# Mutational analysis of a nanobody designed against SlyA

The target is the transcriptional regulator SlyA from Actinomycetes.

Target sequence: MNDTTWLSSTQQRTWRRWLRLNALLPAALHRGLQSDAGLSLPDFDVLVVLTDSPDARVRVAELARGLHWERSRVSHHIARMERRGLVAREDCAEDGRGAWVMLTAQGRTAIEQAAPAHVQTVRRLVFEALTPDEVDVLDTVIEKVLARLEEAGPPA

Starting nanobody, numbered sequentially like the target: QVQLVETGGGLVQAGGSLRLSCAASGSTFSLYIMGWFRQAPGKEREFVATIGTSGVVTYYADSVKGRFTISRDNGKNMVYLQMHSLKPEDTAIYYCAAIRLVSLGGFYLKYYWGQGTQVTVSS

A model of the two together, with the target as the first chain:
Amino acid sequence: MNDTTWLSSTQQRTWRRWLRLNALLPAALHRGLQSDAGLSLPDFDVLVVLTDSPDARVRVAELARGLHWERSRVSHHIARMERRGLVAREDCAEDGRGAWVMLTAQGRTAIEQAAPAHVQTVRRLVFEALTPDEVDVLDTVIEKVLARLEEAGPPA
Amino acid sequence: QVQLVETGGGLVQAGGSLRLSCAASGSTFSLYIMGWFRQAPGKEREFVATIGTSGVVTYYADSVKGRFTISRDNGKNMVYLQMHSLKPEDTAIYYCAAIRLVSLGGFYLKYYWGQGTQVTVSS
């Protein structure tokens, strides 16, 4: 039934390391964000979506799609962020279209203060250990894998 | 999308002052964090200063703190770099940058660059 070719020993080691990197790096970025800015990763993701959106606002349904969350989870998290002054909800008018979530001035200040520290965390954890040649090779490797994924049909 | 044009560069004596200007067009200026970067011959482009979308949050490289001031005028779509106490080490091409926080399976910064303006500080 399955005619599966196994990975070589070098490929298996590299794949294990890739999987471990995908698990550990986000966790480390989250800890840095908490330490440097007092934001959870979900807080940060909401704020980034809002800053990336026209007029710094989105409907709850769009936010849920962008975060890959259930709408009830988004609503709960937004309520917590609103109590902290990071976002505001505009209650839906009688037309039933759902609420807008809007970035507040405090939320914008929070994300703008957090982003430079977050970039420095990426520099420290990933790039400071690498030579310029290693960064170039890594970039080429990632580009090749991404090209194969795009051949398989996912949108860019 | 956003287009940036720097002006105000030139030759200045050490200890002097200069003001760089950057005009933005082609997109909503108030959505961008704005910044100045510089590149001396044979060196990597380095951070100088940034200013948040509303002008509240500012950052400066240690090498320019106290000597340079970034500001913005959202009504005129302008960002400025006021430079005082200039040193020969400040000689570089200065680039205006517009910066977007982008959500793409994670967070990163997207930069849009001007063409740069030369600042030369003579000793």

All structures and binding effects are computed estimates that await experimental confirmation.

## Round 1: Y59P+L101S

In the Y59P+L101S variant, predicted recognition of the target is far poorer than in the starting design, which remains the incumbent. Binder Y59, in CDR2, hydrogen-bonds to the backbone of target Q113 and rests on P116, while binder L101, in CDR3, lies against target T51 and I111. Both replacements shed nonpolar surface, a plausible cost, but the variant has no reliable pose to inspect.

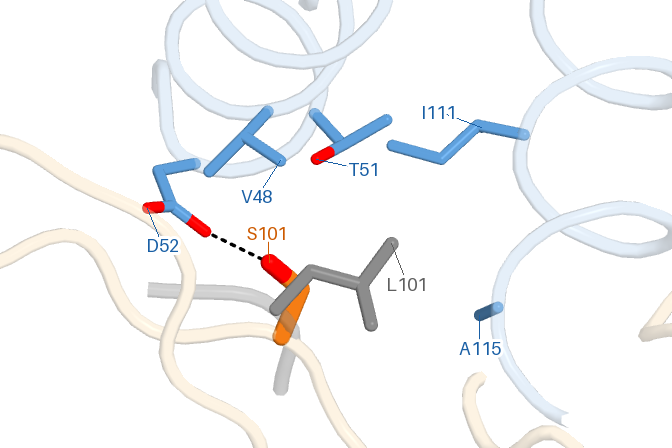
L101S near target T51 and I111, with the old side chain gray, the new one orange and target residues blue. These views use one predicted model apiece and draw its polar contacts as dashes; the text goes by what most predictions agree on, which may be fewer bonds.

## Round 2: V57I+L109F

When V57I+L109F is introduced, the modelled complex is weaker. Binder V57 (CDR2) sits against target T109, E112 and Q113, and binder L109 (CDR3) against target V119. Larger side chains may crowd these sites, although the uncertain placement of the variant leaves this open.

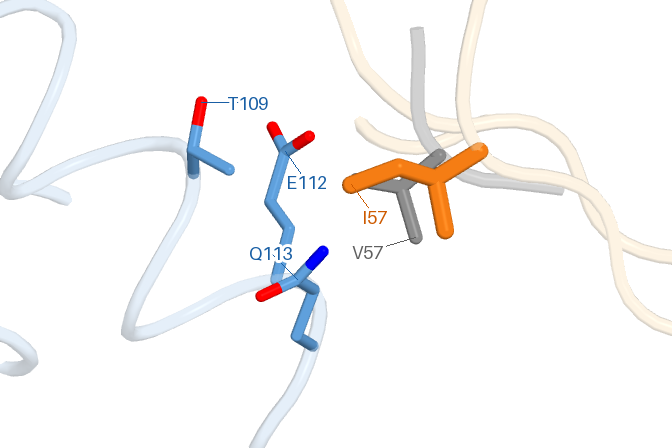
V57I beside target T109, E112 and Q113.

## Round 3: T53S+F107R

T53S+F107R is predicted to make the nanobody bind far worse. Binder T53 (CDR2) hydrogen-bonds to target E112, and binder F107 (CDR3) covers target F44, V48, A115 and H118. No dependable pose emerges. Serine retains a hydroxyl, whereas arginine brings charge to a largely nonpolar patch and is the likelier culprit.

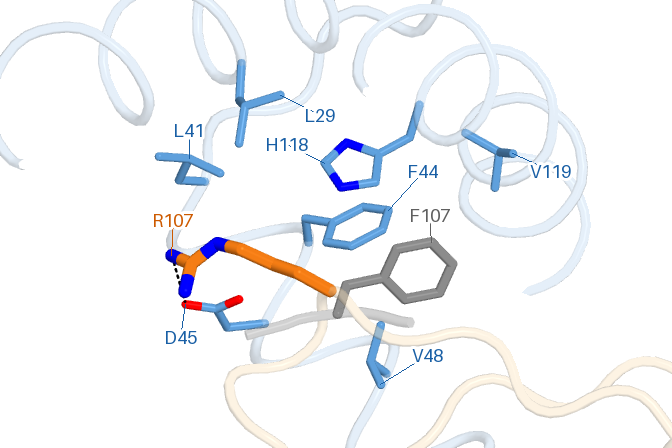
F107R among target F44, D45, V48 and H118.

## Round 4: V56L+V102Y

V56L+V102Y likely disfavors complex formation, and strongly. Binder V56 (CDR2) only grazes target T109, as binder V102 (CDR3) does target V48 and D52. These marginal contacts do not explain so large a loss, and the variant cannot be placed with confidence.

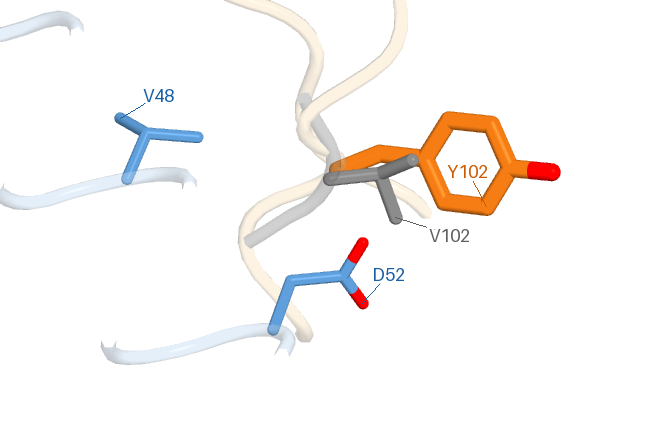
V102Y near target V48 and D52.

## Round 5: S103L

The computed result for S103L is tighter binding, and this variant becomes the incumbent. Binder S103, in CDR3, makes a backbone hydrogen bond to target D52; leucine instead lies across target D45, V48 and V49. Elsewhere, binder L31 reaches target P54, while binder L101 loses target T51 and binder F107 loses target A115. The newly buried nonpolar surface appears to outweigh these losses.

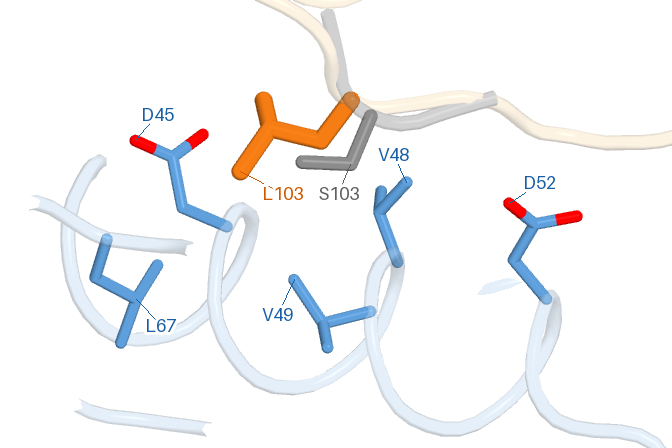
S103L with target D45, V48, V49 and D52.

## Round 6: F107K

F107K leaves the predicted hold on the target far looser than the incumbent's. The binder's phenylalanine now contacts target F44, V48, H118 and V119, whereas the lysine variant finds no convincing pose. This lone mutation suggests that a flexible, charged chain cannot replace the ring.

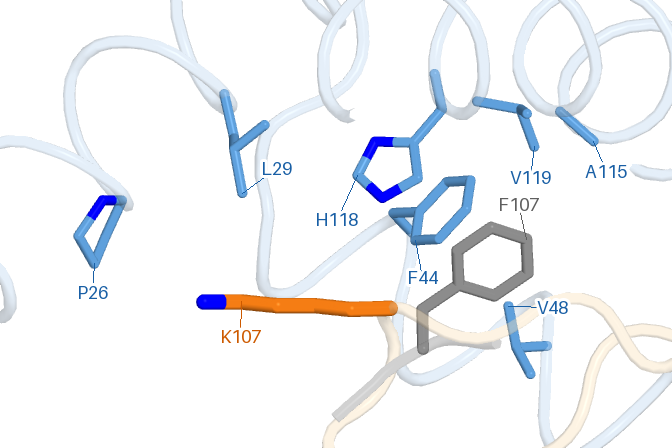
F107K among target F44, V48, H118 and V119.

## Round 7: L103G+L109Q

In the L103G+L109Q variant, modelled recognition is much poorer, and the pose is unresolved. Glycine removes the binder side chain covering target D45, V48 and V49, and glutamine puts a polar amide where leucine meets target V119. Either could cost hydrophobic packing.

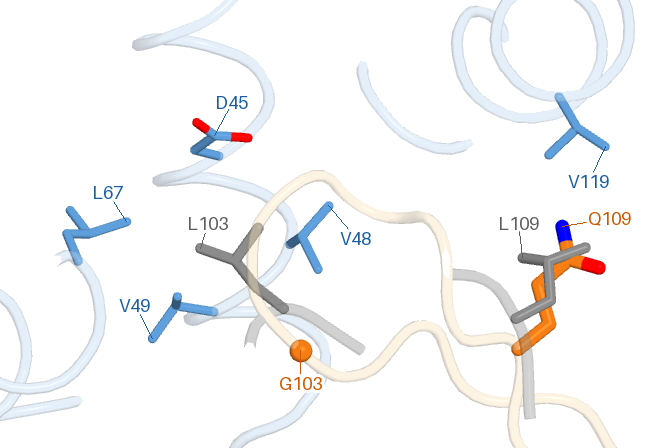
L103G and L109Q with target D45, V48, V49 and V119.

## Round 8: L103S+F107Y

When L103S+F107Y is introduced, the predicted complex is far weaker, with no trustworthy pose. Restoring serine at binder position 103 reverses the gain of round 5. Tyrosine keeps the ring at 107 but adds a hydroxyl, which may be awkward to bury near target F44 and V48.

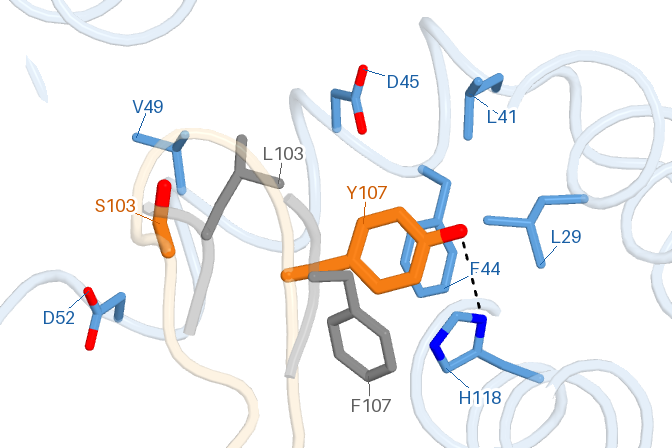
F107Y and L103S with target F44, D45, V49, D52 and H118.

## Round 9: L31T+V102K

L31T+V102K is predicted to improve binding, and both mutations are carried forward. At binder position 31 (CDR1), threonine gives up the contact with target P54. Binder K102 packs against target D52 and forms a salt bridge with it, where valine hardly reached. Meanwhile binder R100 loses its salt bridge and hydrogen bond to D52, and binder L103 leaves target V48. Lysine may be the better-placed partner for the aspartate, but its effect is not isolated.

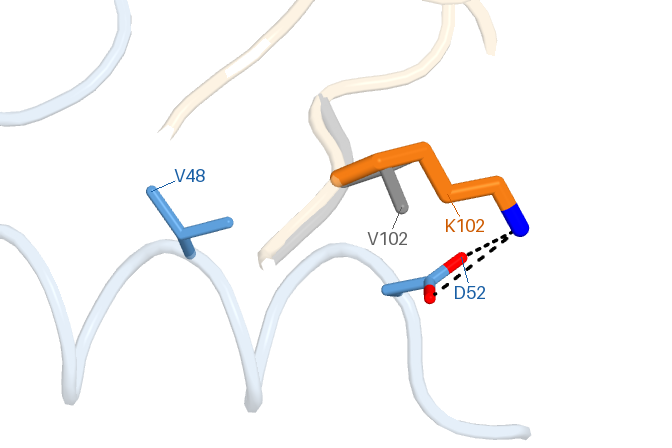
V102K beside target V48 and D52.

## Round 10: Y32F+T53H

Y32F+T53H likely leaves complex formation about unaffected, so the incumbent stands. Binder position 32 (CDR1) has no stable target contact with either ring. Binder H53 keeps the backbone hydrogen bond to target E112 and touches T51, but lacks threonine's other interactions with E112.

Binder S54 gains hydrogen bonds to E112, and binder R100 regains its salt bridge to D52. Against this, binder I33, Y59 and K102 lose packing on target E112, Q113 and D52, respectively. The exchanges seem to cancel.

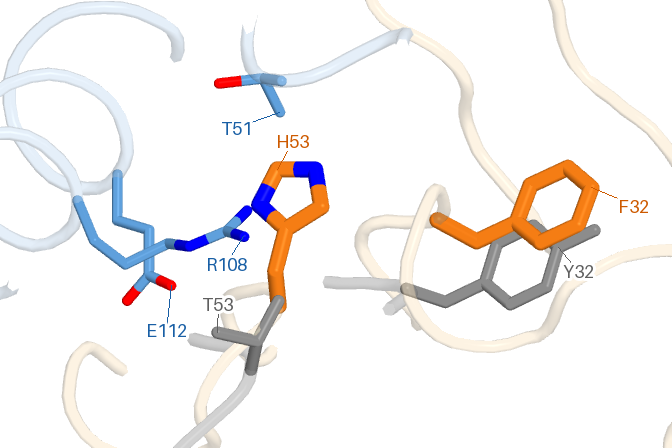
T53H and Y32F with target T51, R108 and E112.

## Round 11: F107R

For F107R alone, computed binding is far weaker. The binder's arginine touches target L41 and F44 and forms a salt bridge with D45, but abandons V48, H118 and V119. An ion pair evidently does not repay the lost ring packing, and this mutation could suffice to explain round 3.

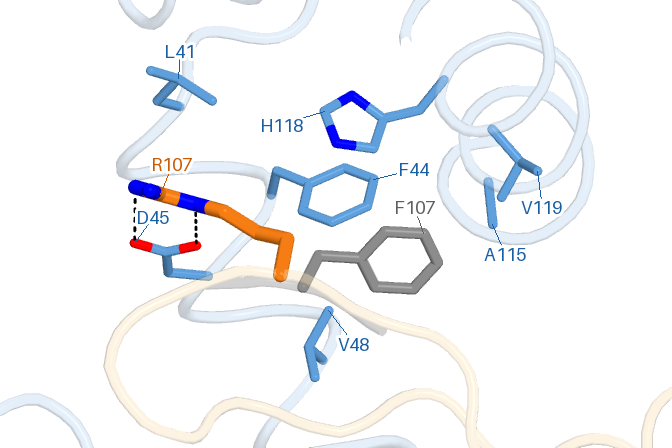
F107R with target L41, F44, D45, V48 and H118.

## Round 12: Y32F+L104D

Y32F+L104D tightens the predicted hold on the target and gives a new incumbent. Neither binder position 32 nor 104 (CDR3) touches the target consistently, before or after, so contacts do not explain the gain. An effect on loop conformation is conceivable, but neither mutation is tested alone.

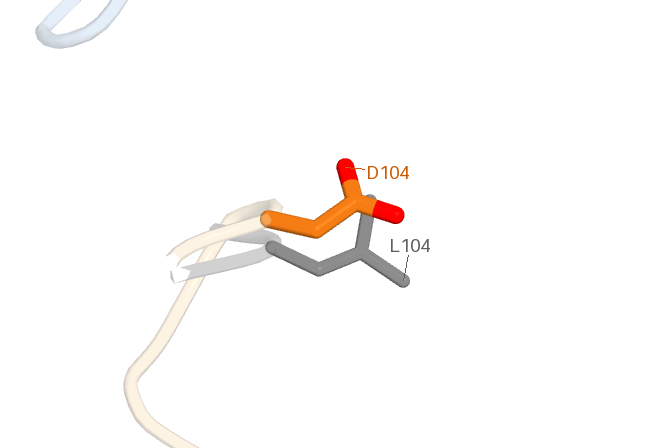
L104D, with no target residue close enough to be drawn.

## Round 13: Y59R+F107I

In the Y59R+F107I variant, predicted recognition is far poorer. Binder R59 still touches target P116 but loses both packing and hydrogen bonding with Q113. Binder I107 retains target F44 and V48 without reaching H118 or V119, and binder L103 loses target V49. Hydrophobicity alone may be insufficient at 107, though the arginine could share the blame.

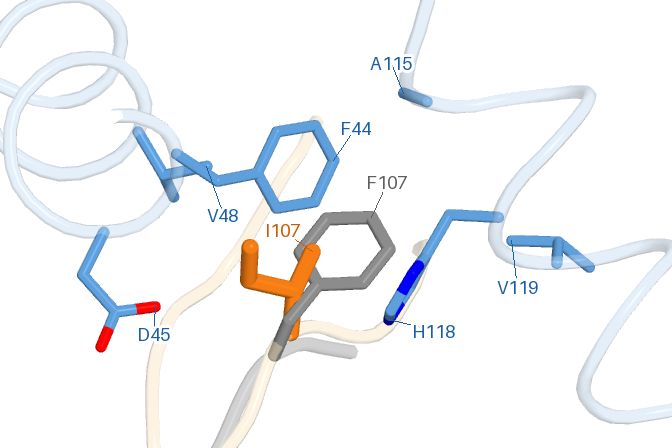
F107I among target F44, V48, H118 and V119.

## Round 14: T50I+L101I

When T50I+L101I is introduced, the modelled complex is weaker. Binder position 50 (CDR2), previously without a steady contact, now meets target P116. Binder L101 lies on target I111 and A115, whereas isoleucine exchanges I111 for V48, and binder L103 again loses target V49. Branching close to the backbone may unsettle CDR3 more than the added contact can offset.

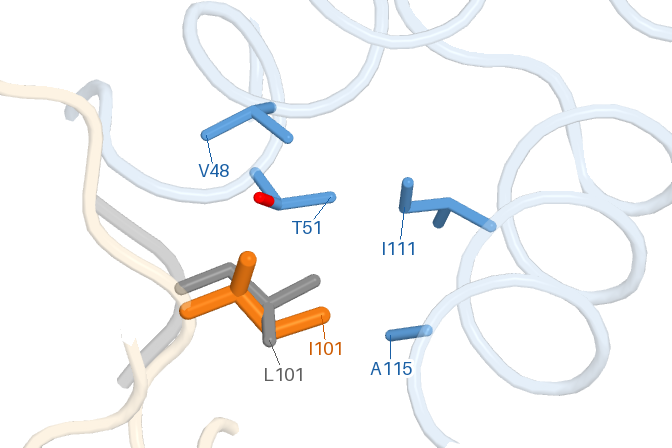
L101I with target V48, T51, I111 and A115.

## Round 15: T53V+F107Y

T53V+F107Y is expected to make the nanobody bind worse. Binder V53 keeps the backbone hydrogen bond to target E112 and touches R108, but has no hydroxyl to offer the glutamate. Binder Y107 stays on target F44 and H118 and hydrogen-bonds to the latter, yet loses V48 and V119. Either exchange could account for the decline.

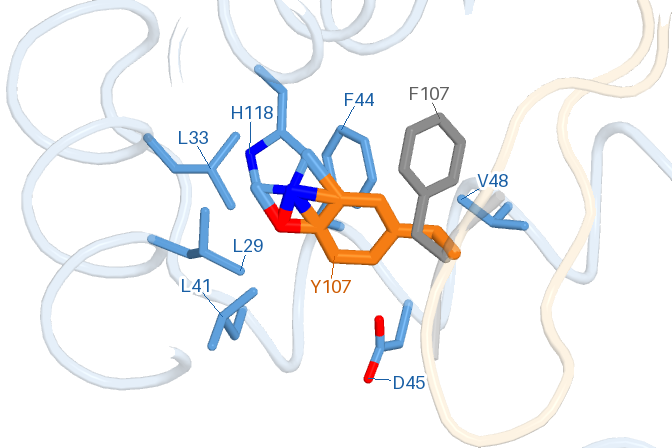
F107Y with target F44, V48 and H118.

## Round 16: L101G+F107N

L101G+F107N likely disfavors complex formation severely, and no credible pose remains. Glycine strips away the binder side chain facing target I111 and A115, while asparagine is small and polar for the patch around target F44 and V48. Much of the nonpolar footing of CDR3 is presumably lost.

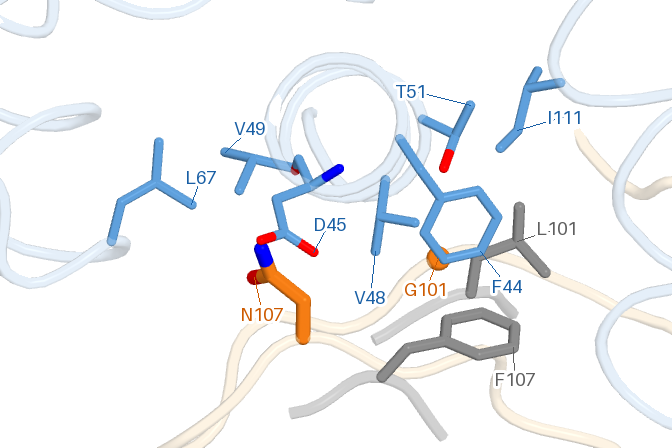
F107N and L101G with target F44, V48, T51 and I111.

## Round 17: Y59H+L103Y

Computed binding for Y59H+L103Y is tighter, and both mutations are kept. Binder H59 preserves packing on target Q113 and P116 without the hydrogen bond to the Q113 backbone. Binder Y103 retains target D45 and V49 and extends to G66 and L67. This wider coverage is a plausible source of the gain, although the histidine may contribute.

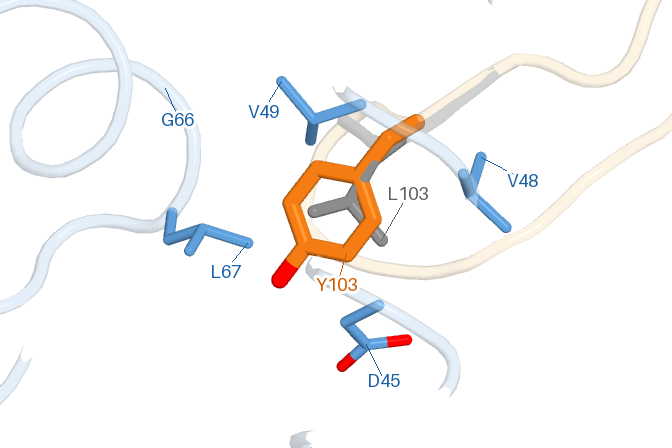
L103Y with target D45, V49, G66 and L67.

## The best design and the preferences of the target

The round 17 variant, carrying L31T+Y32F+Y59H+V102K+S103Y+L104D relative to the start, is the best overall. Its predicted binding is far better than the starting design's, and its interface is modelled with confidence.

Final sequence: QVQLVETGGGLVQAGGSLRLSCAASGSTFSTFIMGWFRQAPGKEREFVATIGTSGVVTHYADSVKGRFTISRDNGKNMVYLQMHSLKPEDTAIYYCAAIRLKYDGGFYLKYYWGQGTQVTVSS

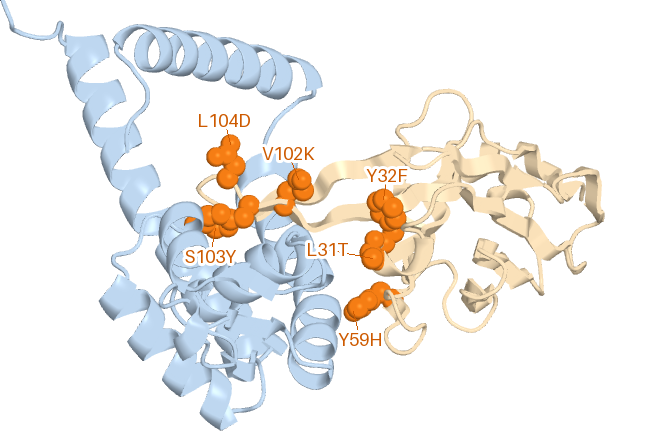
The final complex, with the target pale blue, the binder pale orange and side chains that differ from the start as orange spheres.

The predictions favor a CDR3 that lays large, mostly nonpolar side chains on the target's helices. Binder F107, over target F44, V48, H118 and V119, has the clearest support, since every variant replacing it fares worse. Binder position 103 favors leucine or tyrosine over serine near target D45 and V49. The binder's leucines at 101, facing target I111 and A115, and at 109, facing target V119, are best retained, though they are only ever changed alongside other mutations.

Around this core, the predictions favor a positive partner for target D52, supplied by binder K102, and a hydrogen-bonding group for target E112, supplied by binder T53 with I33 and V57 packed alongside. A tyrosine or histidine ring at binder position 59 suits target Q113 and P116. They argue against positive charge at 107, even with a salt bridge on offer, and against shrinking the side chains at 101 or 103 to glycine or serine.